# Swapping side chains in a nanobody against a bacterial ABM domain protein

The surface covered by this nanobody was mostly helical, with an adjoining loop and a little strand, and it offered both hydrophobic and charged side chains. It belonged to an ABM domain-containing protein from bacteria. The structures and binding effects below, however believable, were all computed and never measured.

Target: MKWLEVIKLRSAGKDSPLLEELLLSIDKFNQRGLVEMKTFHHSALESDWSIHLHWESERPQQNGSSFGLRLAQAFKEFGLVDHSIWIEEEK

Starting nanobody: QVQLQESGGGLVQAGGSLRLSCVASGRTISEDTVVWFRQAPGKERKFVAAITIKRISYAESVKGRFTISRDNAKNTVHLQMNSLKPEDTAVYYCHSFSWRTAEAYWGKGTQVTVSS

Co-folded model of the target and the binder:
């Protein structure tokens, strides 16, 4: 099945070069079922970022992939993190 | 158990050179984003240099003087620091992050002191 995992971050600190270097270095590695991984900055809010993980796999039972949960946890040191999963609607 | 250990710090006169090493144990960092930071007493931690699988970047204040490199055979990232200035005095930390595993680690730091 196809599903989307979204990690949104609102940075607590201005001038956080570590966060910026991490987000600029994003790359997909061999994760079973992970088709695509992209990072977005908010169009207006300098502190806001979003990471999208596009999956083709079984839906996880724990409100996210193990990878996505670890990623969300790793980013909590930078500010407020929102982690959500979205199921593609099909006919 | 994963550990990052910095070394190569010390006391040096202005204009001198030091080479810092960040050695990882317990996991391979060859594909990690590795970042050097420095923190002077009473100041915020500041970015120095980064190496990823795609690129290398430097803070403006160190461009042309510092060089970051990777030695994968030794699971190590180096920071070569040339033309050192008293304002380079700080504790230098390495940070490692893997986009493969979503794991992040900090080293304990190594002191660099540049005398005038």
């Amino acid at each position: 099945m196809k599903w989307l995992e979204v990690i949104k971050l609102r940075s607590a600190g201005k001038d956080s070069p570590l966060l910026e270097e991490l987000l600029l270095s994003i790359d997909k590695f061999n994760q079973r079922g992970l088709v695509e991984m992209k990072t977005f900055h908010h169009s207006a809010l300098e502190s806001d970022w979003s990471i999208h993980l596009h999956w083709e796999s079984e839906r996880p039972q724990q409100n996210g992939s193990s990878f996505g949960l670890r990623l969300a946890q790793a980013f909590k040191e930078f500010g407020l993190v929102d982690h959500s999963i979205w199921i593609e609607e099909e006919k | 158990q994963v550990q990052l250990q910095e070394s190569g710090g010390g006391l040096v006169q202005a204009g001198g050179s030091l080479r810092l090493s960040c050695v990882a144990s317990g996991r391979t960092i060859s594909e990690d984003t590795v970042v050097w930071f420095r923190q002077a007493p009473g100041k915020e931690r500041k970015f120095v240099a980064a190496i990823t699988i795609k690129r290398i970047s430097y803070a403006e204040s160190v461009k042309g003087r510092f060089t970051i490199s990777r030695d994968n055979a030794k699971n190590t990232v180096h920071l070569q620091m040339n033309s050192l200035k008293p304002e380079d005095t700080a504790v230098y930390y390495c940070h490692s992050f893997s986009w493969r595993t979503a794991e992040a680690y900090w080293g304990k730091g190594t002191q660099v002191t540049v005398s005038s």

Numbering runs sequentially along each chain, without an antibody scheme. Every swap was in the nanobody, and each mutant was made from and compared with the working design, meaning the best one so far.

## CDR3 and its neighbours on the helices

The first mutant was F97Y+R100S+A102L. F97 had rested on target L22, L71 and F75, the backbone of R100 had hydrogen-bonded to target Q31, and A102 had sat against target F67, R70 and L71. Computed binding went down sharply, and no reliable pose emerged. A hydroxyl among hydrophobic residues or crowding at 102 could have been responsible, but the swaps were not separated.

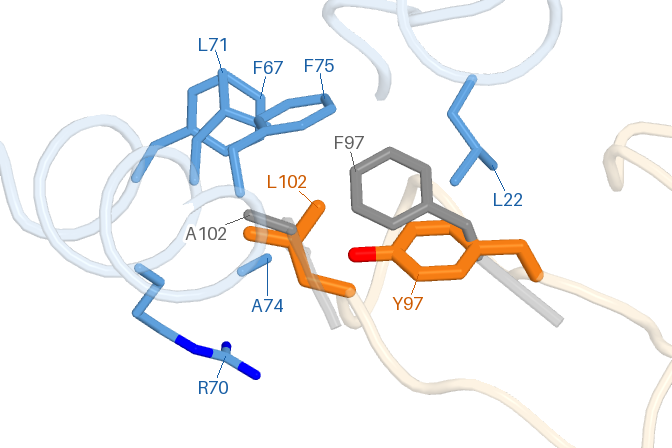
A102L and F97Y near target L22, F67, R70, L71 and F75, with old side chains gray, new ones orange and target residues blue. Here and below, any dashes link polar atoms that lie close in one sampled model; the description keeps to bonds found in a majority of the models.

In T33I+T101L, the old T33 had touched target L22 and hydrogen-bonded to target S25, while T101 had bonded to target R70 through its backbone. Predicted binding was essentially unchanged. I33 kept the packing without the hydrogen bond, and binder W99 also lost its bond to S25, which suggested that neither was essential. L101 kept the backbone bond, which needs no particular side chain.

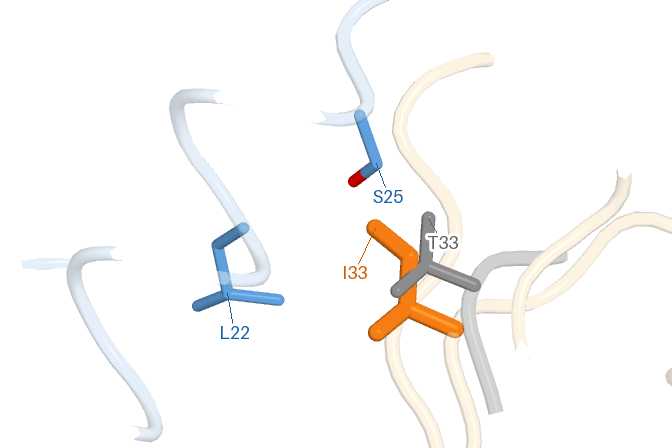
T33I beside target L22 and S25.

I53A+F97Y shortened a CDR2 residue that had only grazed target D27 and again altered the ring lying on target L22, L71 and F75. This was predicted to impair binding severely, leaving no dependable pose. The recurrence of F97Y cast suspicion on its hydroxyl, which is costly to bury without a partner, although I53A could have contributed.

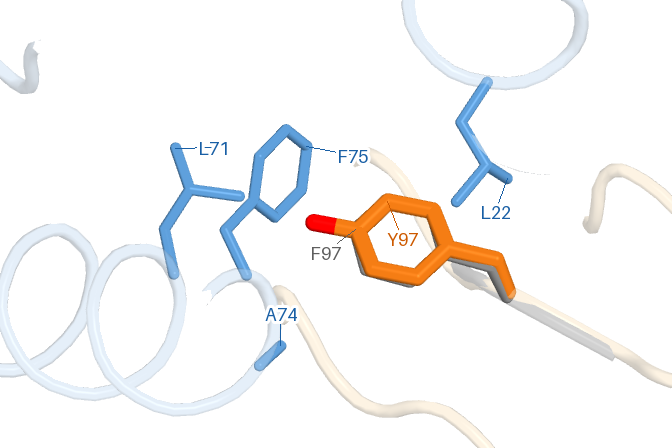
F97Y, overlaid on the earlier pose, near target L22, L71, A74 and F75.

## CDR2 at target E21

S57Y replaced a serine that had hydrogen-bonded to target E21. On its own, it was expected to reduce affinity greatly, and the nanobody could not be placed with confidence. Tyrosine also has a hydroxyl, but its rigid ring probably could not bring that group to the carboxylate.

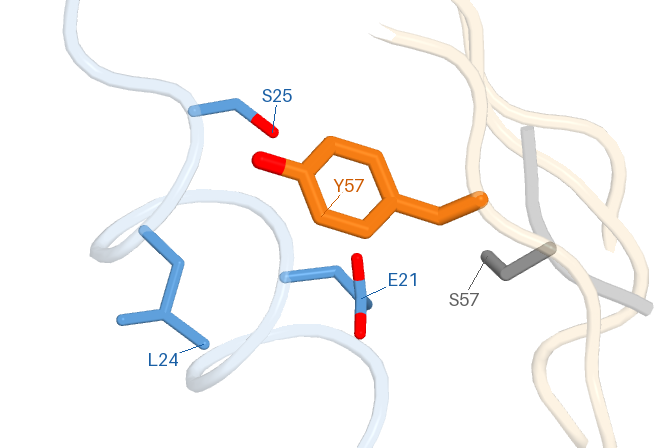
S57Y near target E21, L24 and S25.

S57Y+R100L changed the same partner of target E21, along with the arginine whose backbone had reached target Q31. Computed binding again went far down, with no trustworthy pose. Since S57Y alone had done as much, little could be learned about R100L.

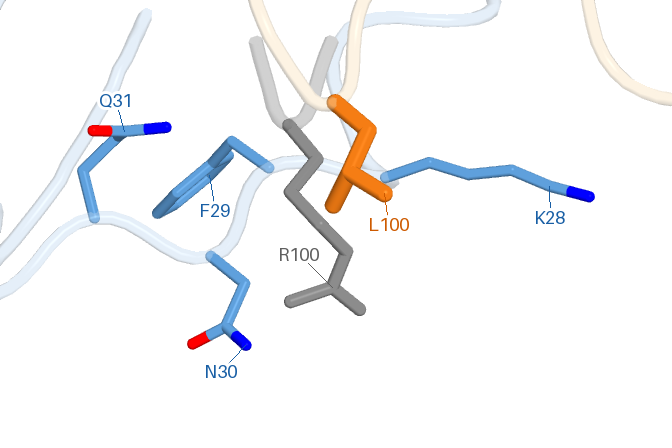
R100L near target K28, F29, N30 and Q31.

Next came I53L+S57I, at the light contact with target D27 and the hydrogen bond to target E21. The pair was predicted to impair binding badly and gave no settled pose. Isoleucine cannot hydrogen-bond through its side chain, so leaving E21 short of a partner was a plausible, though unisolated, cause.

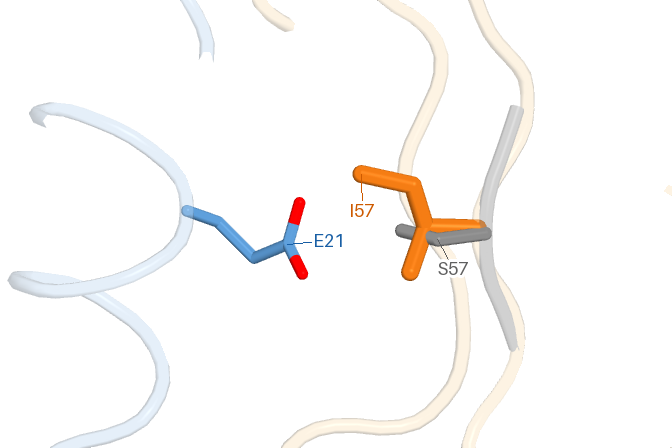
S57I, overlaid on the earlier pose, beside target E21.

## CDR1 and CDR3 around the target loop

E31F+F97W put large aromatics in place of binder E31, which had no lasting contact, and F97, which had lain on target L22, L71 and F75. A large drop in affinity was expected, and the pose became uncertain. Tryptophan may have been too big for the space at 97, but E31F could not be cleared.

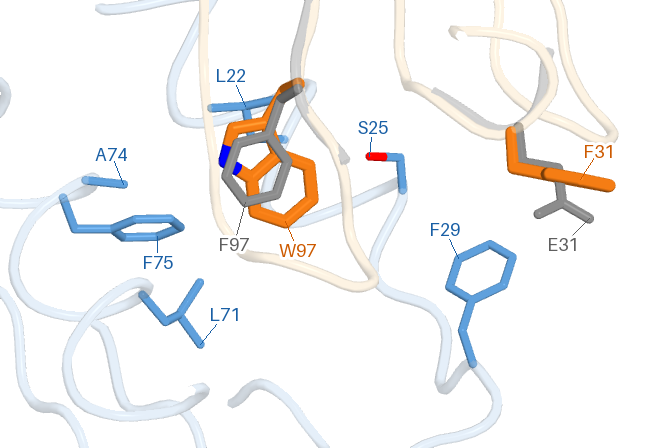
F97W and E31F, overlaid on the earlier pose, near target L22, S25, F29, L71 and F75.

E31R+T101H reversed the charge of that unengaged glutamate and replaced the threonine whose backbone had bonded to target R70. Computed binding went up, and this became the working design. R31 packed against target D27 and formed a salt bridge with it, while H101 kept the backbone bond. Binder T52 took over hydrogen bonding to target S25 from T33 and W99, and R100 lost its bond to target Q31. The new charge pair was the likeliest source of the gain, though neither swap was tried alone.

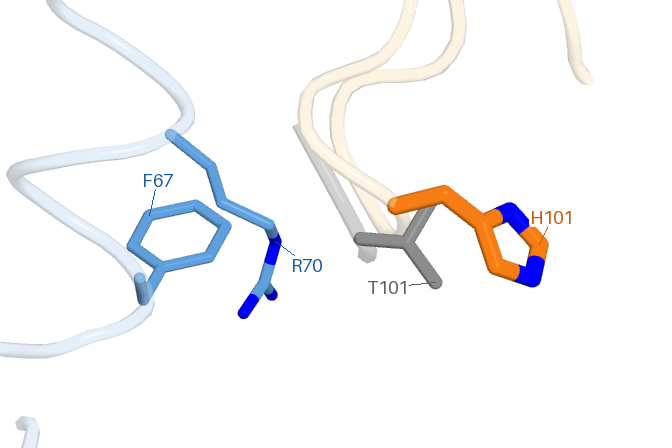
T101H beside target F67 and R70.

## Target E21 and the patch around L18

S57N offered a different polar group in place of the serine bonded to target E21. Computed binding held about level, so serine stayed. Asparagine preserved the hydrogen bond and added some packing on E21, supporting the idea that this position needed a well-placed donor.

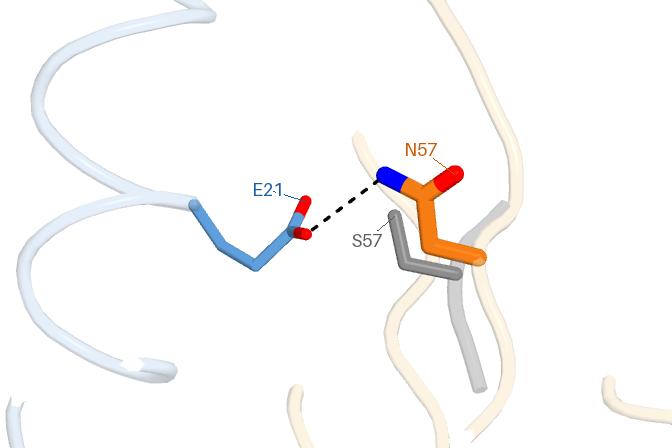
S57N beside target E21.

H95F changed a CDR3 histidine that had leaned on target L18. It was predicted to improve binding and was carried forward. F95 touched both L18 and target F78, and binder W106 now reached F78 as well. A fully nonpolar ring probably suited this greasy patch better than a polar imidazole.

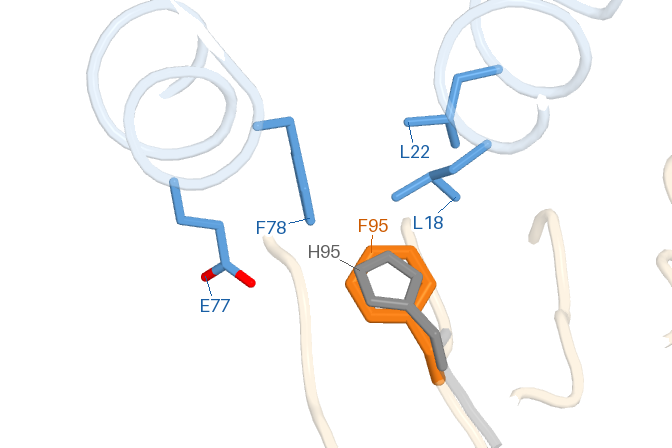
H95F near target L18, L22, E77 and F78.

## Target D27 and the hydrophobic face

R31T+I53L altered two residues that by now packed on target D27, with R31 also supplying the salt bridge. The mutant was expected to reduce affinity. T31 merely brushed target F29, and L53 hardly reached D27. Binder T33 and W99 regained their hydrogen bonds to target S25 as T52 lost its own, but this apparently did not make up for the weaker hold on D27.

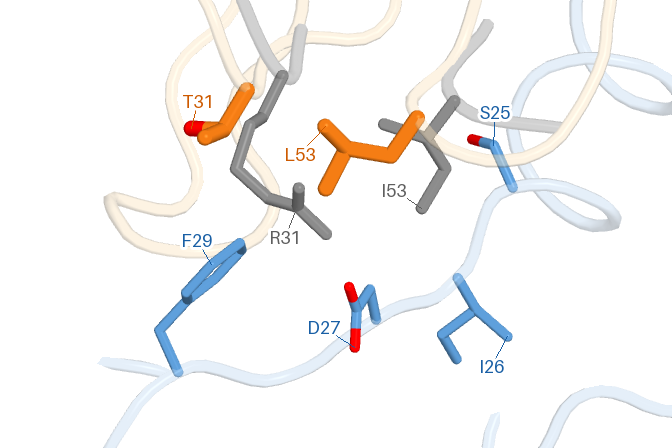
I53L and R31T near target S25, I26, D27 and F29.

With F95D, aspartate replaced the ring lying on target L18 and F78. Computed binding went down steeply, and no credible pose remained. Pressing a charge against nonpolar side chains likely cost hydration with nothing in return, consistent with phenylalanine having outperformed histidine here.

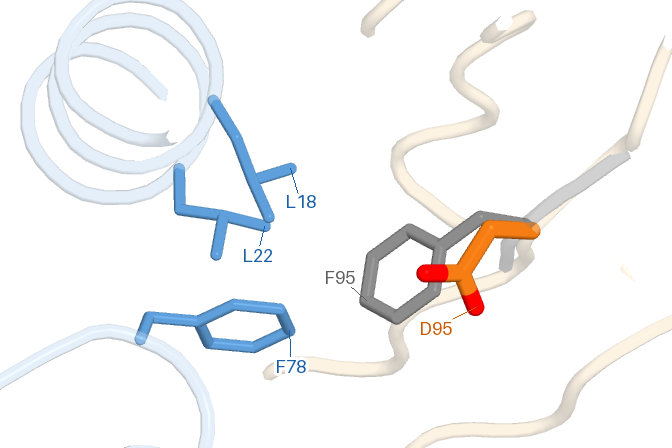
F95D, overlaid on the earlier pose, near target L18, L22 and F78.

R31H+K54Y+R55K exchanged three basic residues: R31 had paired with target D27, K54 had touched target S25, and R55 had paired with target E21. The combination was predicted to impair binding. K55 retained its salt bridge, and Y54 stayed on S25 while bonding to the backbone of target I26, but H31 scarcely touched D27. As with R31T, the missing salt bridge seemed the best explanation.

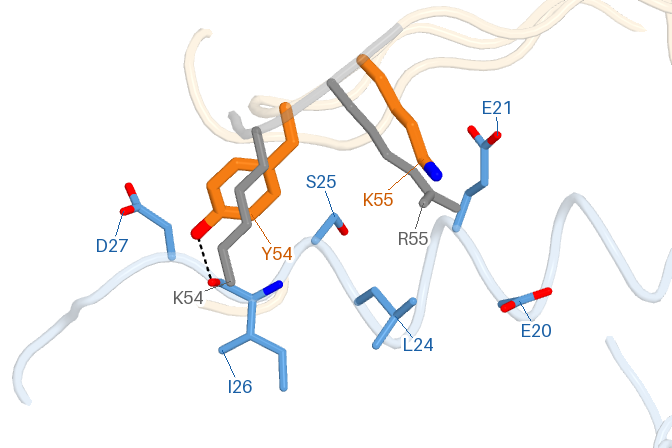
K54Y and R55K near target E20, E21, S25, I26 and D27.

## CDR1 and CDR2 along target E21 to D27

In T52I+I53A+S57A, the outgoing T52 had hydrogen-bonded to target S25, I53 had packed on target D27, and S57 had bonded to target E21. Affinity was expected to fall heavily, and no convincing pose was found. Stripping hydroxyls and packing from CDR2 together probably left this polar stretch poorly matched.

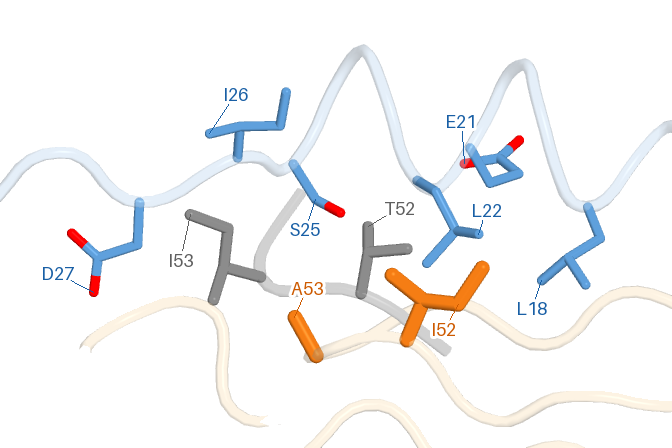
T52I and I53A near target E21, L22, S25, I26 and D27.

R31D+T33S+F97V changed the salt-bridge partner of target D27, a threonine on target L22, and the ring on target L22 and L71. Computed binding went a long way down, without a reliable pose. D31 could have repelled D27, and the smaller residues could have left gaps over the leucines, but their shares were unknown.

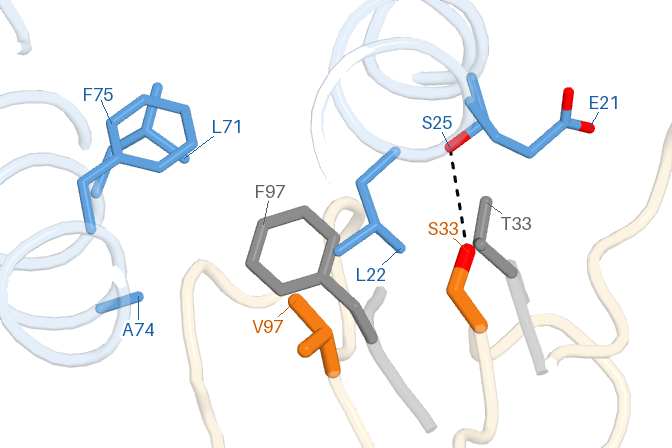
T33S and F97V near target L22, S25, L71 and F75.

T33P+S57R+A104G involved the threonine on target L22, the serine bonded to target E21, and a CDR3 alanine with no consistent contact. It was expected to enhance affinity and became the working design. R57 formed salt bridges with target E20 and E21 and packed on target P17 and E21. P33 stayed on L22, and G104 remained out of contact. A flexible, positive side chain reaching the glutamates was the most evident explanation, although the other swaps might have helped by reshaping their loops.

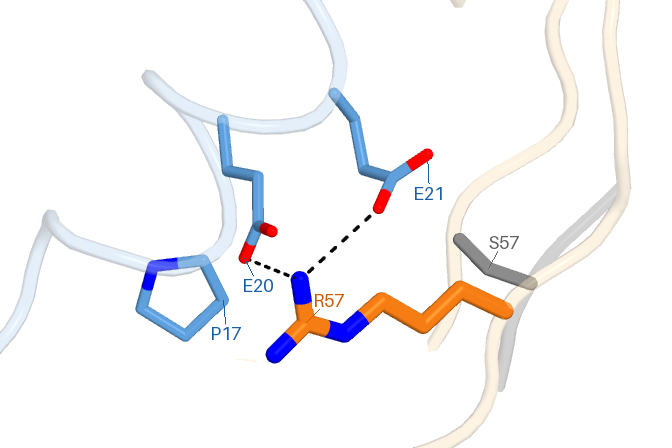
S57R near target P17, E20 and E21.

T52K+R100Y replaced T52, then packed on target E21 and S25, and R100, which lay on target F29 and had regained its backbone bond to target Q31. This was predicted to impair binding greatly. K52 touched only S25, and Y100 kept the backbone bond but left F29. Binder R31 also lost its salt bridge to target D27. Those losses may have mattered, though they did not clearly explain so large a drop.

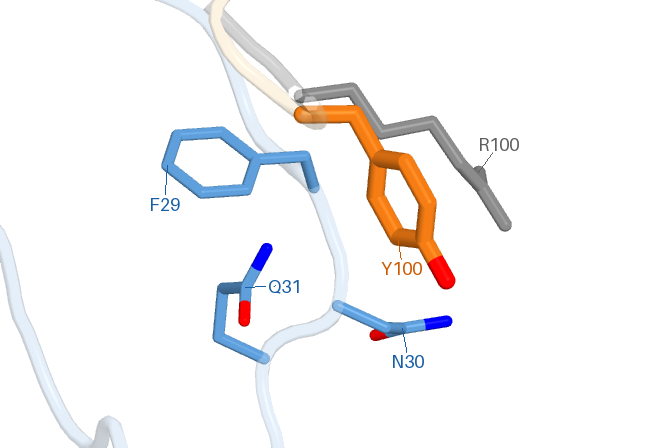
R100Y near target F29, N30 and Q31.

## The whole interface

The best design carried E31R+T33P+S57R+H95F+T101H+A104G. Its modelled interface was confident, and its computed binding was far above that of the start.

Final nanobody: QVQLQESGGGLVQAGGSLRLSCVASGRTISRDPVVWFRQAPGKERKFVAAITIKRIRYAESVKGRFTISRDNAKNTVHLQMNSLKPEDTAVYYCFSFSWRHAEGYWGKGTQVTVSS

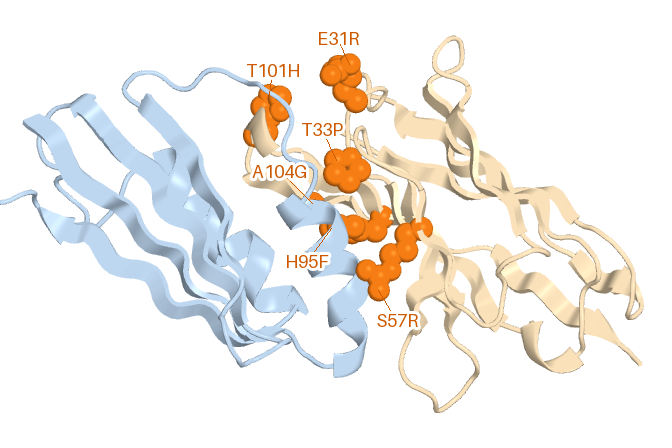
The final complex, with the target pale blue, the nanobody pale orange and side chains that differ from the start as orange spheres.

The predictions favored a hydrophobic centre flanked by positive charges. In the centre, binder F95 covered target L18 and F78, F97 lay on target L22, L71 and F75, and A102 fitted against target F67, R70 and L71. Binder W99, never swapped, reached broadly across target residues including L22, I26, F29, M37, I51 and F75. On the flanks, the preferred side chains were arginine at 31 for target D27, arginine at 57 for target E20 and E21, and a basic residue at 55 for E21. Binder positions 33 and 101 appeared more tolerant.

The clearest things to avoid were aspartate at 95 and tyrosine at 57, each predicted to be very damaging alone. Computed binding also went down in every mutant that replaced F97, T52 or R31, or put a nonpolar residue at 57, though those swaps always came with others.